# Mutational analysis of a nanobody designed against a cyclophilin-like domain

The target was a bacterial cyclophilin-like domain-containing protein.

Target sequence: MKLTIGETVLTAALADNSSAKALEAKLKDGPITIQMEDYARMEKVGNLPFRLPTNDQSITTQAGDLILYLGRSFVIYYAPNSWRFTKLGHIEGVTAQELKKILGRGDVTVTLSQD

Starting nanobody, numbered sequentially along the chain: QVQLQESGGGLVQAGGSLRLSCAASGRTSSIKAMGWFRQAPGKEREFVTAIFLIYGDTNYADSVKGRFTISRDNAKNTAYLQMNSLKPEDTAVYYCAGLRRRPSMDEEYYDYWGQGTQVTVSS

Folding the sequences together gives this model.
């Protein structure tokens, strides 16, 4: 899966679960653009235009983790947090510092697309 | 300006049950999550459980899963911890904590803390 943030394109490895497969299936219908807000200086969060099935587990996040929260919230973590989450995937090929710079301060627009 | 007050601690035999209460007062509308942490003598304070007040989702430490249940009464601004099948290892001071955002297992994110209530489980 690709994430487009301004002029930057990142690649994420999707998790092997029904939630990530359902997201991948939705991406076959075209790109998804999400308006995301910065939350608590640890994550960017926005809503998917649909709900996905959940596979919640106790997870400690790391920078680059892609999370589904409560079946609809799409979350990009750039700092650790521990809660019950569904892991959707992980952004590859970037450091935590690079990701934080790419995401920027405040709100960000992210477009999800097929590889 | 939020105050949290725990109650319901005490001495109980192993296998017994206790119910802790945490009453919130002041600007309680600012609280989005409530949780319980505990500190045994000579140990670091550890996460027990928390609840997101808006959506009702919860998480539990593995050591208490299946034995402890968090709940709340919104009308009373009160969170509860039902503790069943208590073990001597559950002996600790139990702290109620409040958070102005989504809950976390990490205590450093909590904004408000109660004074603590002692729970002692005798063998």
């Amino acid at each position: 899966m690709k994430l487009t943030i301004g002029e930057t394109v990142l690649t994420a490895a999707l998790a092997d679960n029904s939630s990530a497969k359902a997201l991948e299936a939705k991406l076959k219908d075209g790109p998804i653009t999400i308006q995301m807000e910065d939350y608590a200086r640890m994550e960017k969060v926005g809503n998917l235009p649909f709900r996905l099935p959940t596979n919640d587990q106790s997870i400690t996040t790391q920078a680059g983790d892609l999370i589904l929260y409560l079946g609809r919230s799409f979350v990009i973590y750039y700092a650790p947090n521990s809660w019950r989450f569904t892991k959707l995937g992980h952004i590859e090929g970037v450091t935590a510092q690079e990701l934080k710079k790419i995401l920027g301060r405040g709100d960000v627009t992210v477009t999800l697309s097929q590889d | 300006q939020v105050q949290l007050q725990e109650s319901g601690g005490g001495l109980v035999q192993a296998g017994g049950s206790l119910r802790l209460s945490c009453a919130a007062s002041g600007r309680t509308s600012s609280i989005k999550a409530m949780g319980w942490f505990r500190q045994a003598p000579g140990k670091e304070r550890e996460f027990v459980t928390a609840i997101f007040l808006i959506y009702g989702d919860t998480n539990y430490a593995d050591s208490v899963k299946g034995r402890f249940t968090i709940s709340r009464d919104n009308a009373k601004n009160t969170a509860y911890l039902q503790m069943n099948s208590l073990k001597p290892e559950d002996t600790a001071v139990y702290y109620c904590a409040g958070l102005r955002r989504r809950p976390s297992m990490d205590e450093e994110y909590y904004d408000y803390w109660g004074q603590g209530t002692q729970v002692t489980v005798s063998s």

All structures, and all effects on binding inferred from them, were computed rather than measured.

(1) Mutation of nanobody arginine 101 to glycine, in CDR3, raised predicted binding relative to the starting design. The arginine had packed against target Tyr39 and Ala40, whereas glycine only grazed Tyr39. Elsewhere, binder Asp106 gained a hydrogen bond to the target Ser82 backbone, and binder Asn59 lost one to target Ser58. Added flexibility may have let the loop settle. This design became the baseline.

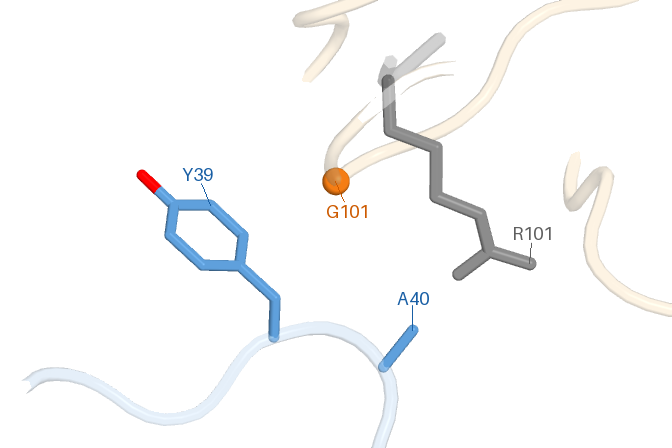
Arginine 101 to glycine near target Tyr39 and Ala40, with the old side chain gray, the new one orange and target residues blue. Here and below, any dashes link polar atoms that lie close in one sampled model; the text follows the consensus of the predictions, so the two can differ.

(2) With methionine 105 to proline, in CDR3, the modelled interface became weaker. Methionine had packed on target Ser82 and Trp83 and formed a backbone-to-backbone hydrogen bond with Ser82. Proline, which has no amide hydrogen to donate, kept only the Ser82 packing. Binder Phe47, Asp57 and Asn59 also lost packing, and a new salt bridge from binder Asp111 to target Arg41 evidently did not compensate.

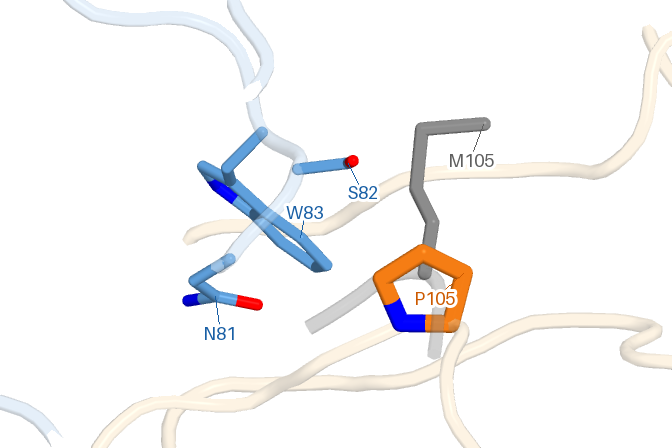
Methionine 105 to proline near target Asn81, Ser82 and Trp83.

(3) Aspartate 57 to valine, in CDR2, severely hurt predicted binding. Aspartate had hydrogen-bonded to target Tyr69 and Trp83 while packing on Tyr69 and Leu70. The mutant could not be placed reliably on the target, plausibly because valine's side chain cannot form those bonds.

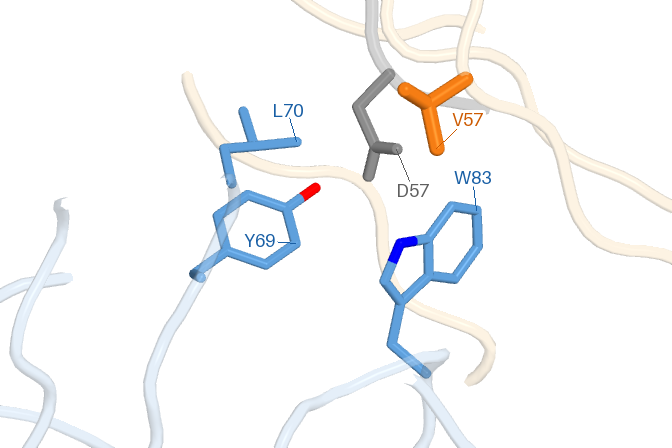
Aspartate 57 to valine near target Tyr69, Leu70 and Trp83.

(4) Asparagine 59 to valine, also in CDR2, was expected to make the nanobody bind less tightly. Asparagine had rested against target Trp83 and Arg84. The mutant's binding mode was uncertain, so poor tolerance of a branched, nonpolar side chain was only a tentative explanation.

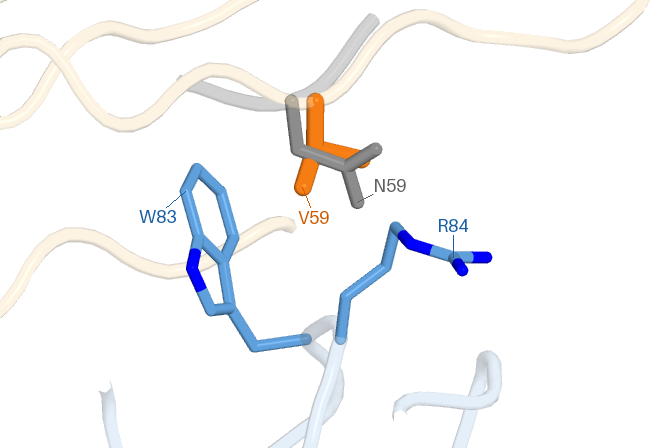
Asparagine 59 to valine near target Trp83 and Arg84.

(5) In the aspartate 106 to serine design, predicted recognition of the target was intact. This CDR3 residue lost its hydrogen bond to the target Ser82 backbone and kept only a marginal contact, suggesting that the bond was dispensable. The baseline was retained.

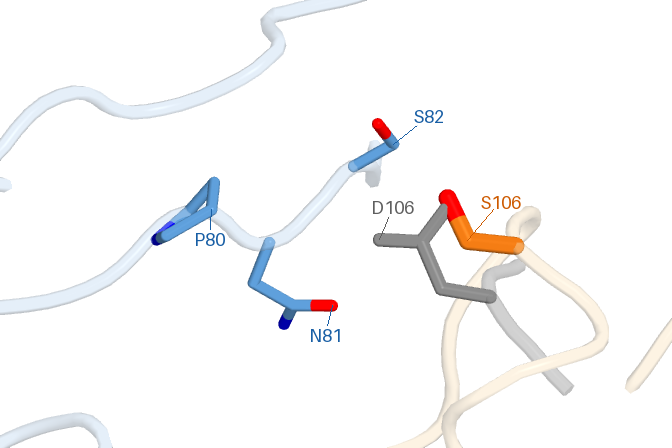
Aspartate 106 to serine near target Pro80, Asn81 and Ser82.

(6) After threonine 58 to serine, in CDR2, computed binding moved neither up nor down, and the mutation was not kept. Both residues merely brushed target Trp83, so threonine's extra methyl group probably contributed little.

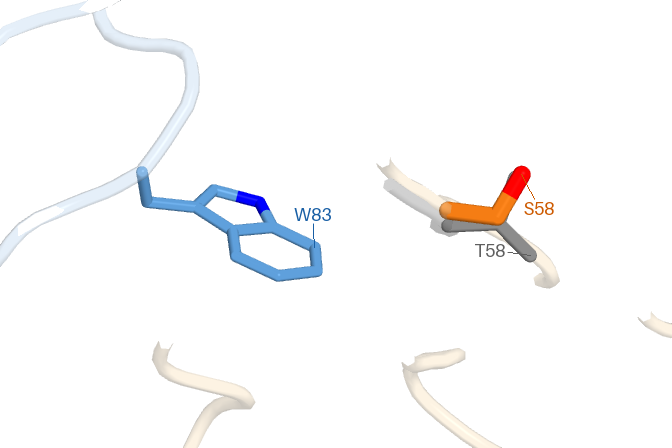
Threonine 58 to serine near target Trp83.

(7) Under serine 104 to tyrosine, in CDR3, the predicted interface became far weaker. Serine had hydrogen-bonded to target Asn81. No dependable complex emerged for the mutant, perhaps because an aromatic ring was too bulky for this site.

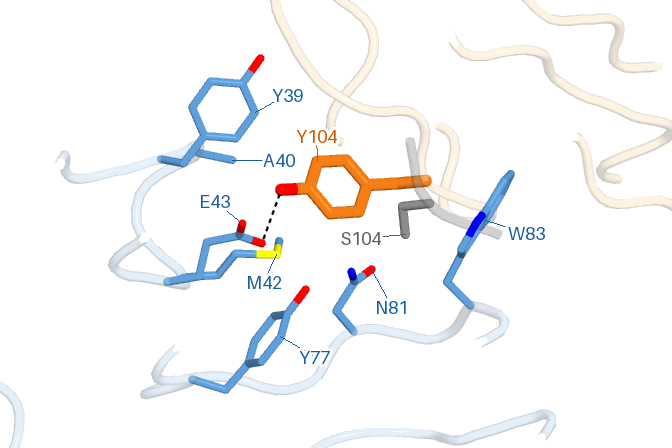
Serine 104 to tyrosine near target Tyr39, Glu43 and Asn81.

(8) Aspartate 57 to asparagine greatly impaired modelled binding and left the nanobody's placement unresolved. Asparagine is close to aspartate in shape, but is neutral and replaces one acceptor oxygen with a donor. Taken with the valine result, this suggested that the bonds to target Tyr69 and Trp83 required a carboxylate.

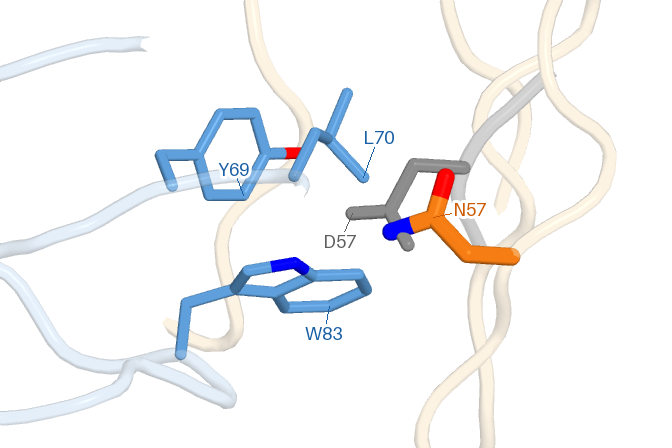
Aspartate 57 to asparagine near target Tyr69, Leu70 and Trp83.

(9) Tyrosine 55 to phenylalanine, in CDR2, was predicted to leave the nanobody binding about as tightly as before. Either ring packed on target Leu70, a nonpolar contact with no apparent need for the hydroxyl. Tyrosine was retained.

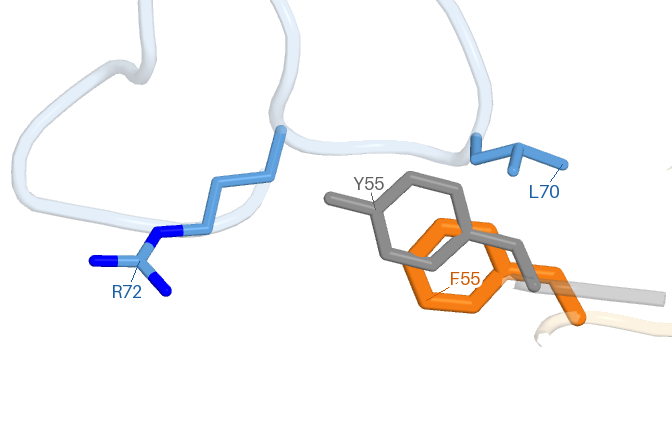
Tyrosine 55 to phenylalanine near target Leu70 and Arg72.

(10) In the tyrosine 109 to serine design, computed recognition was essentially preserved. The CDR3 tyrosine had packed on target Met42 and hydrogen-bonded to the Pro80 backbone, whereas serine made no persistent contact. Binder Asn59 regained its bond to target Ser58, which may have offset the loss. The baseline stood.

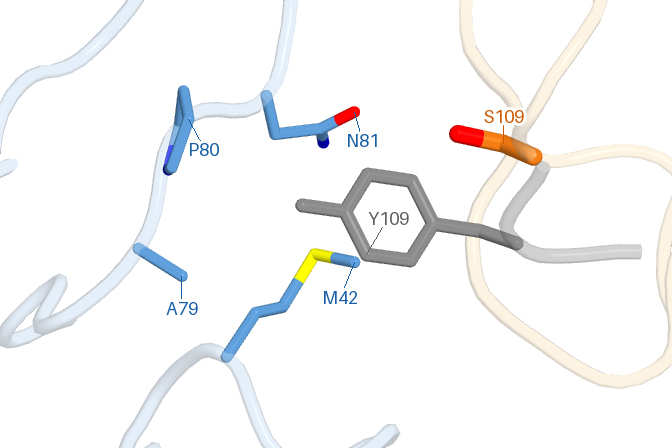
Tyrosine 109 to serine near target Met42, Ala79 and Pro80.

(11) Tyrosine 109 to tryptophan moved predicted binding upward. Tryptophan preserved the Met42 packing and Pro80 backbone bond and also reached target Arg41 and Ala79. Although tyrosine had been dispensable, the broader ring seemingly covered enough surface to matter, even with binder Arg100 now near the like-charged Arg41. This design became the baseline.

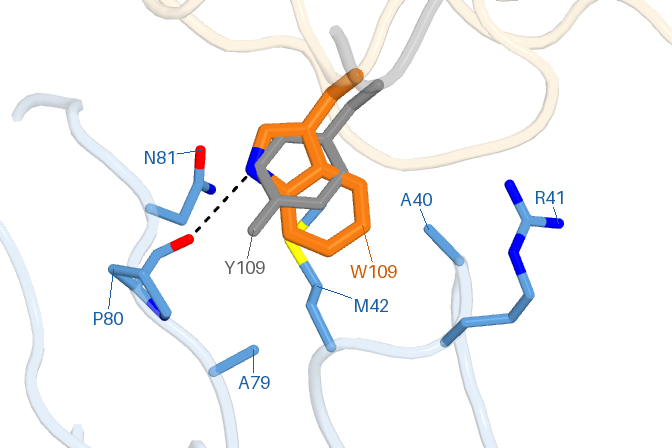
Tyrosine 109 to tryptophan near target Arg41, Met42, Ala79 and Pro80.

(12) With serine 104 to arginine, the computed interface weakened. Arginine kept the hydrogen bond to target Asn81, packed on Tyr39 and Asn81, and formed a salt bridge with Glu43. However, binder Arg102 lost its packing on target Glu43 and Phe85. As with tyrosine, a large residue may have crowded the loop, here outweighing its added contacts.

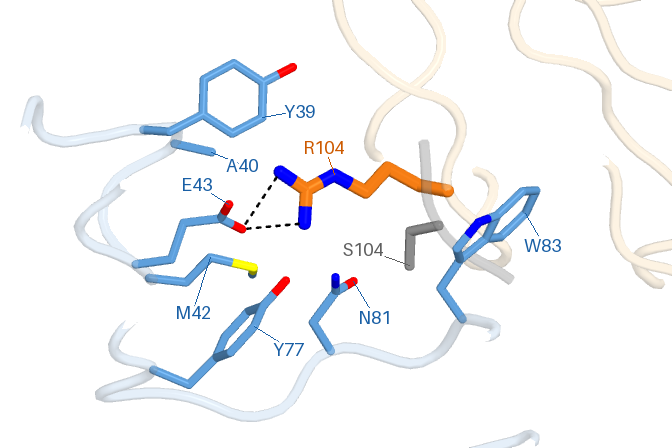
Serine 104 to arginine near target Tyr39, Glu43 and Asn81.

(13) Arginine 102 to leucine, in CDR3, greatly helped predicted binding. Arginine had formed a salt bridge with target Glu43 and packed on Tyr39, Glu43, Tyr69 and Phe85. Leucine gave up the salt bridge and Phe85, but reached Val45 and Val75 and hydrogen-bonded to Glu43 through its own backbone. This largely hydrophobic pocket probably favored leucine over a charge that is costly to bury. Binder Lys32 also gained packing on target Tyr39, and binder Pro103 a backbone bond to target Asn81. The mutation joined the baseline.

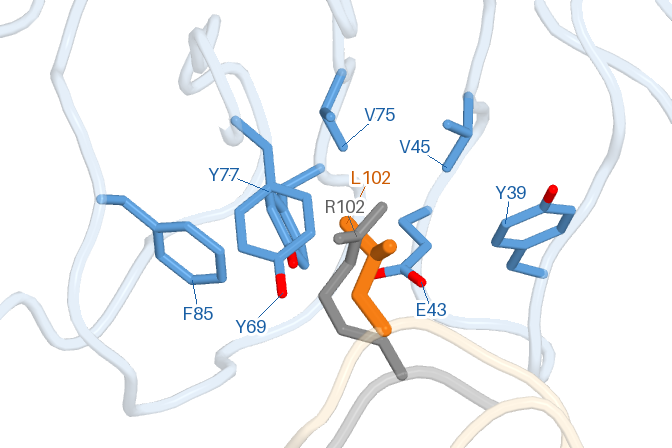
Arginine 102 to leucine near target Tyr39, Glu43, Val45, Tyr69 and Val75.

(14) Methionine 105 to tyrosine left the expected tightness of binding much the same and was not adopted. Unlike proline, tyrosine preserved the backbone bond with target Ser82 and the Trp83 packing, which appeared to matter more than side-chain identity. It added a hydrogen bond to target Ser58, while binder Asp106 lost its bond to the Ser82 backbone.

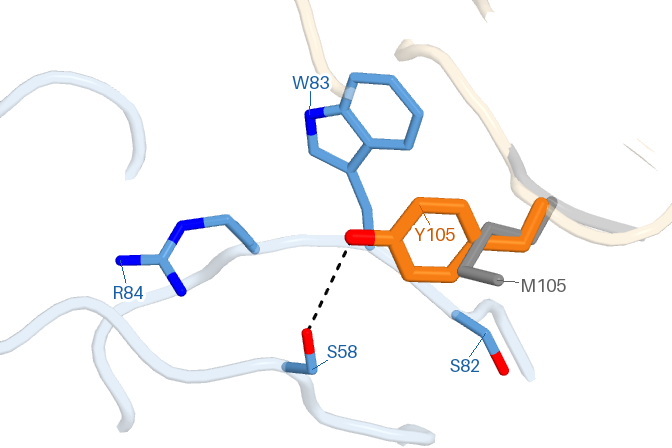
Methionine 105 to tyrosine near target Ser58, Ser82 and Trp83.

(15) In the aspartate 106 to asparagine design, modelled recognition was undisturbed. Both residues hydrogen-bonded to the backbone and side chain of target Ser82. As with serine, removing the charge seemed immaterial, in contrast to binder position 57. Aspartate was retained.

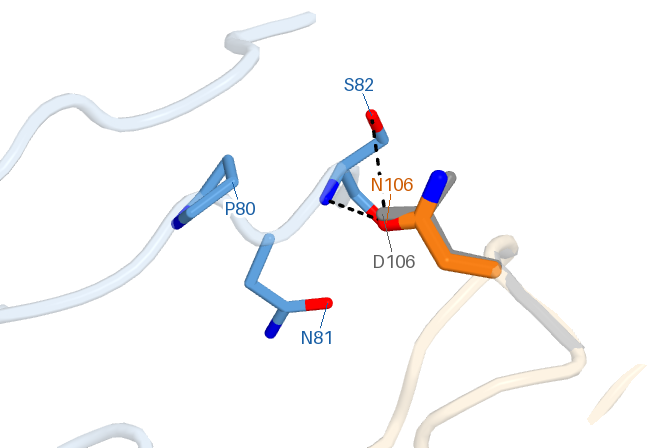
Aspartate 106 to asparagine near target Pro80, Asn81 and Ser82.

(16) After proline 103 to isoleucine, in CDR3, predicted binding fell. Isoleucine kept proline's packing on target Tyr69 and Trp83 and its backbone bond to Asn81, and added Phe85. Binder Leu102, however, lost contact with target Val75, suggesting that proline's rigidity had helped seat its neighbor.

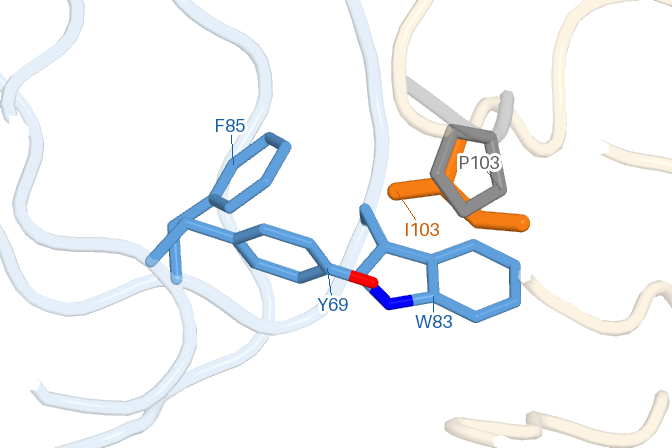
Proline 103 to isoleucine near target Tyr69, Trp83 and Phe85.

(17) Under asparagine 59 to serine, the modelled interface became neither stronger nor weaker. Serine still packed on target Trp83 but no longer on Arg84. That loss was therefore unlikely to explain the valine result, and a small polar residue appeared sufficient. The baseline was unchanged.

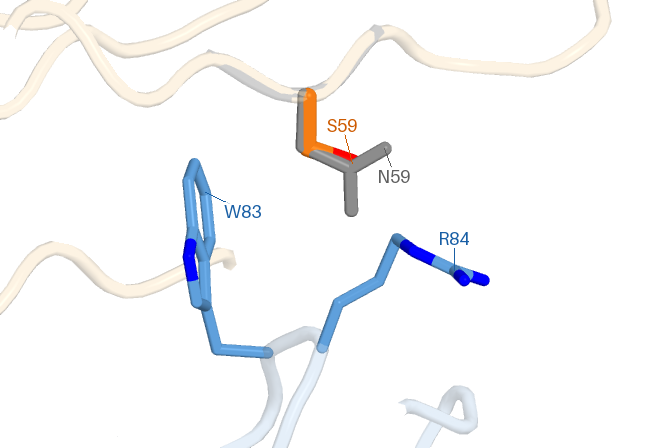
Asparagine 59 to serine near target Trp83 and Arg84.

(18) Alanine 50 to leucine, in CDR2, hurt computed binding. Both residues packed on target Trp83, so the contacts did not explain the decline, although there may have been little room for a larger side chain.

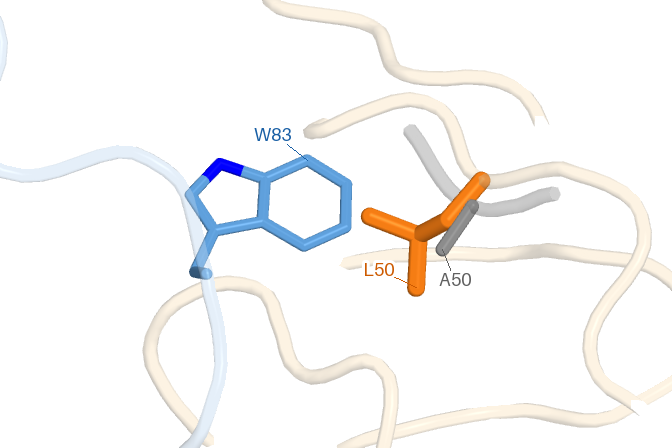
Alanine 50 to leucine near target Trp83.

(19) Leucine 99 to valine, in CDR3, was predicted to loosen the nanobody's hold. Neither residue did more than graze target Ala40. Binder Trp109 gained packing on target Pro80, but binder Asp111 lost its salt bridge with target Arg41, pointing to an indirect effect on loop shape.

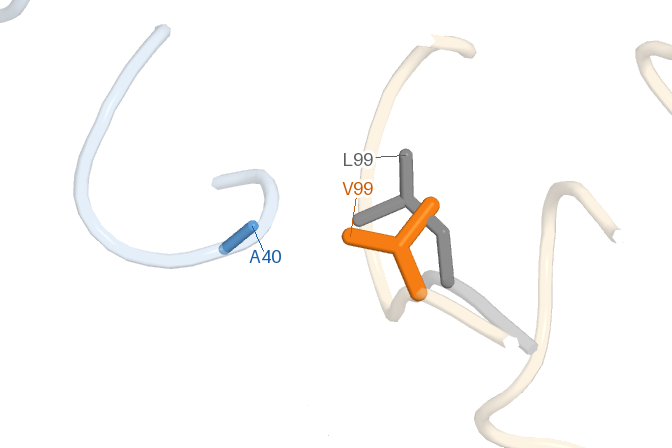
Leucine 99 to valine near target Ala40.

The best design overall was design 13, which combined arginine 101 to glycine, tyrosine 109 to tryptophan and arginine 102 to leucine. It was predicted to bind far better than the starting nanobody, with a confidently modelled interface.

Final sequence: QVQLQESGGGLVQAGGSLRLSCAASGRTSSIKAMGWFRQAPGKEREFVTAIFLIYGDTNYADSVKGRFTISRDNAKNTAYLQMNSLKPEDTAVYYCAGLRGLPSMDEEWYDYWGQGTQVTVSS

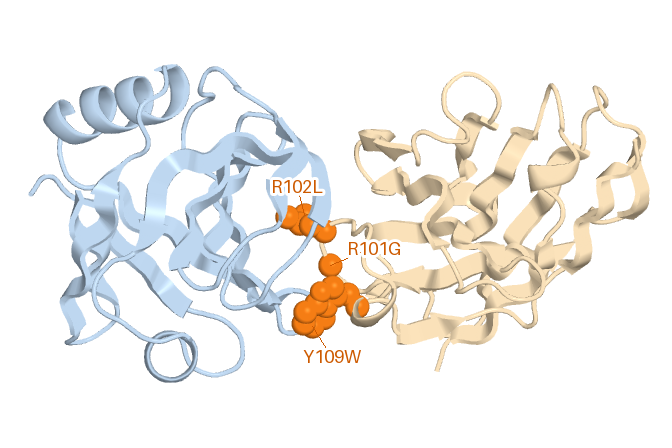
The final complex, with the target pale blue, the binder pale orange and side chains that differ from the start as orange spheres.

Overall, the predictions favored an interface built around target Tyr69 and Trp83. Binder position 57 needed aspartate to hydrogen-bond to both, with Ala50 and a small polar residue at 59 lying against Trp83. In CDR3, they favored leucine at 102 in the pocket lined by target Tyr39, Val45, Tyr69 and Val75, flanked by glycine at 101 and proline at 103. Position 104 suited a small serine bonded to target Asn81, position 105 a backbone able to pair with target Ser82, and position 109 a broad tryptophan ring over target Met42 and Ala79. Binder positions 55, 58 and 106 tolerated the modest changes tried.

The predictions argued against removing the carboxylate at binder position 57, enlarging 50 or 104, and placing valine at 59 or 99, isoleucine at 103 or proline at 105. They also disfavored arginine at both 102 and 104 despite its salt bridge with target Glu43, suggesting that fit counted for more than charge pairing on this part of the target.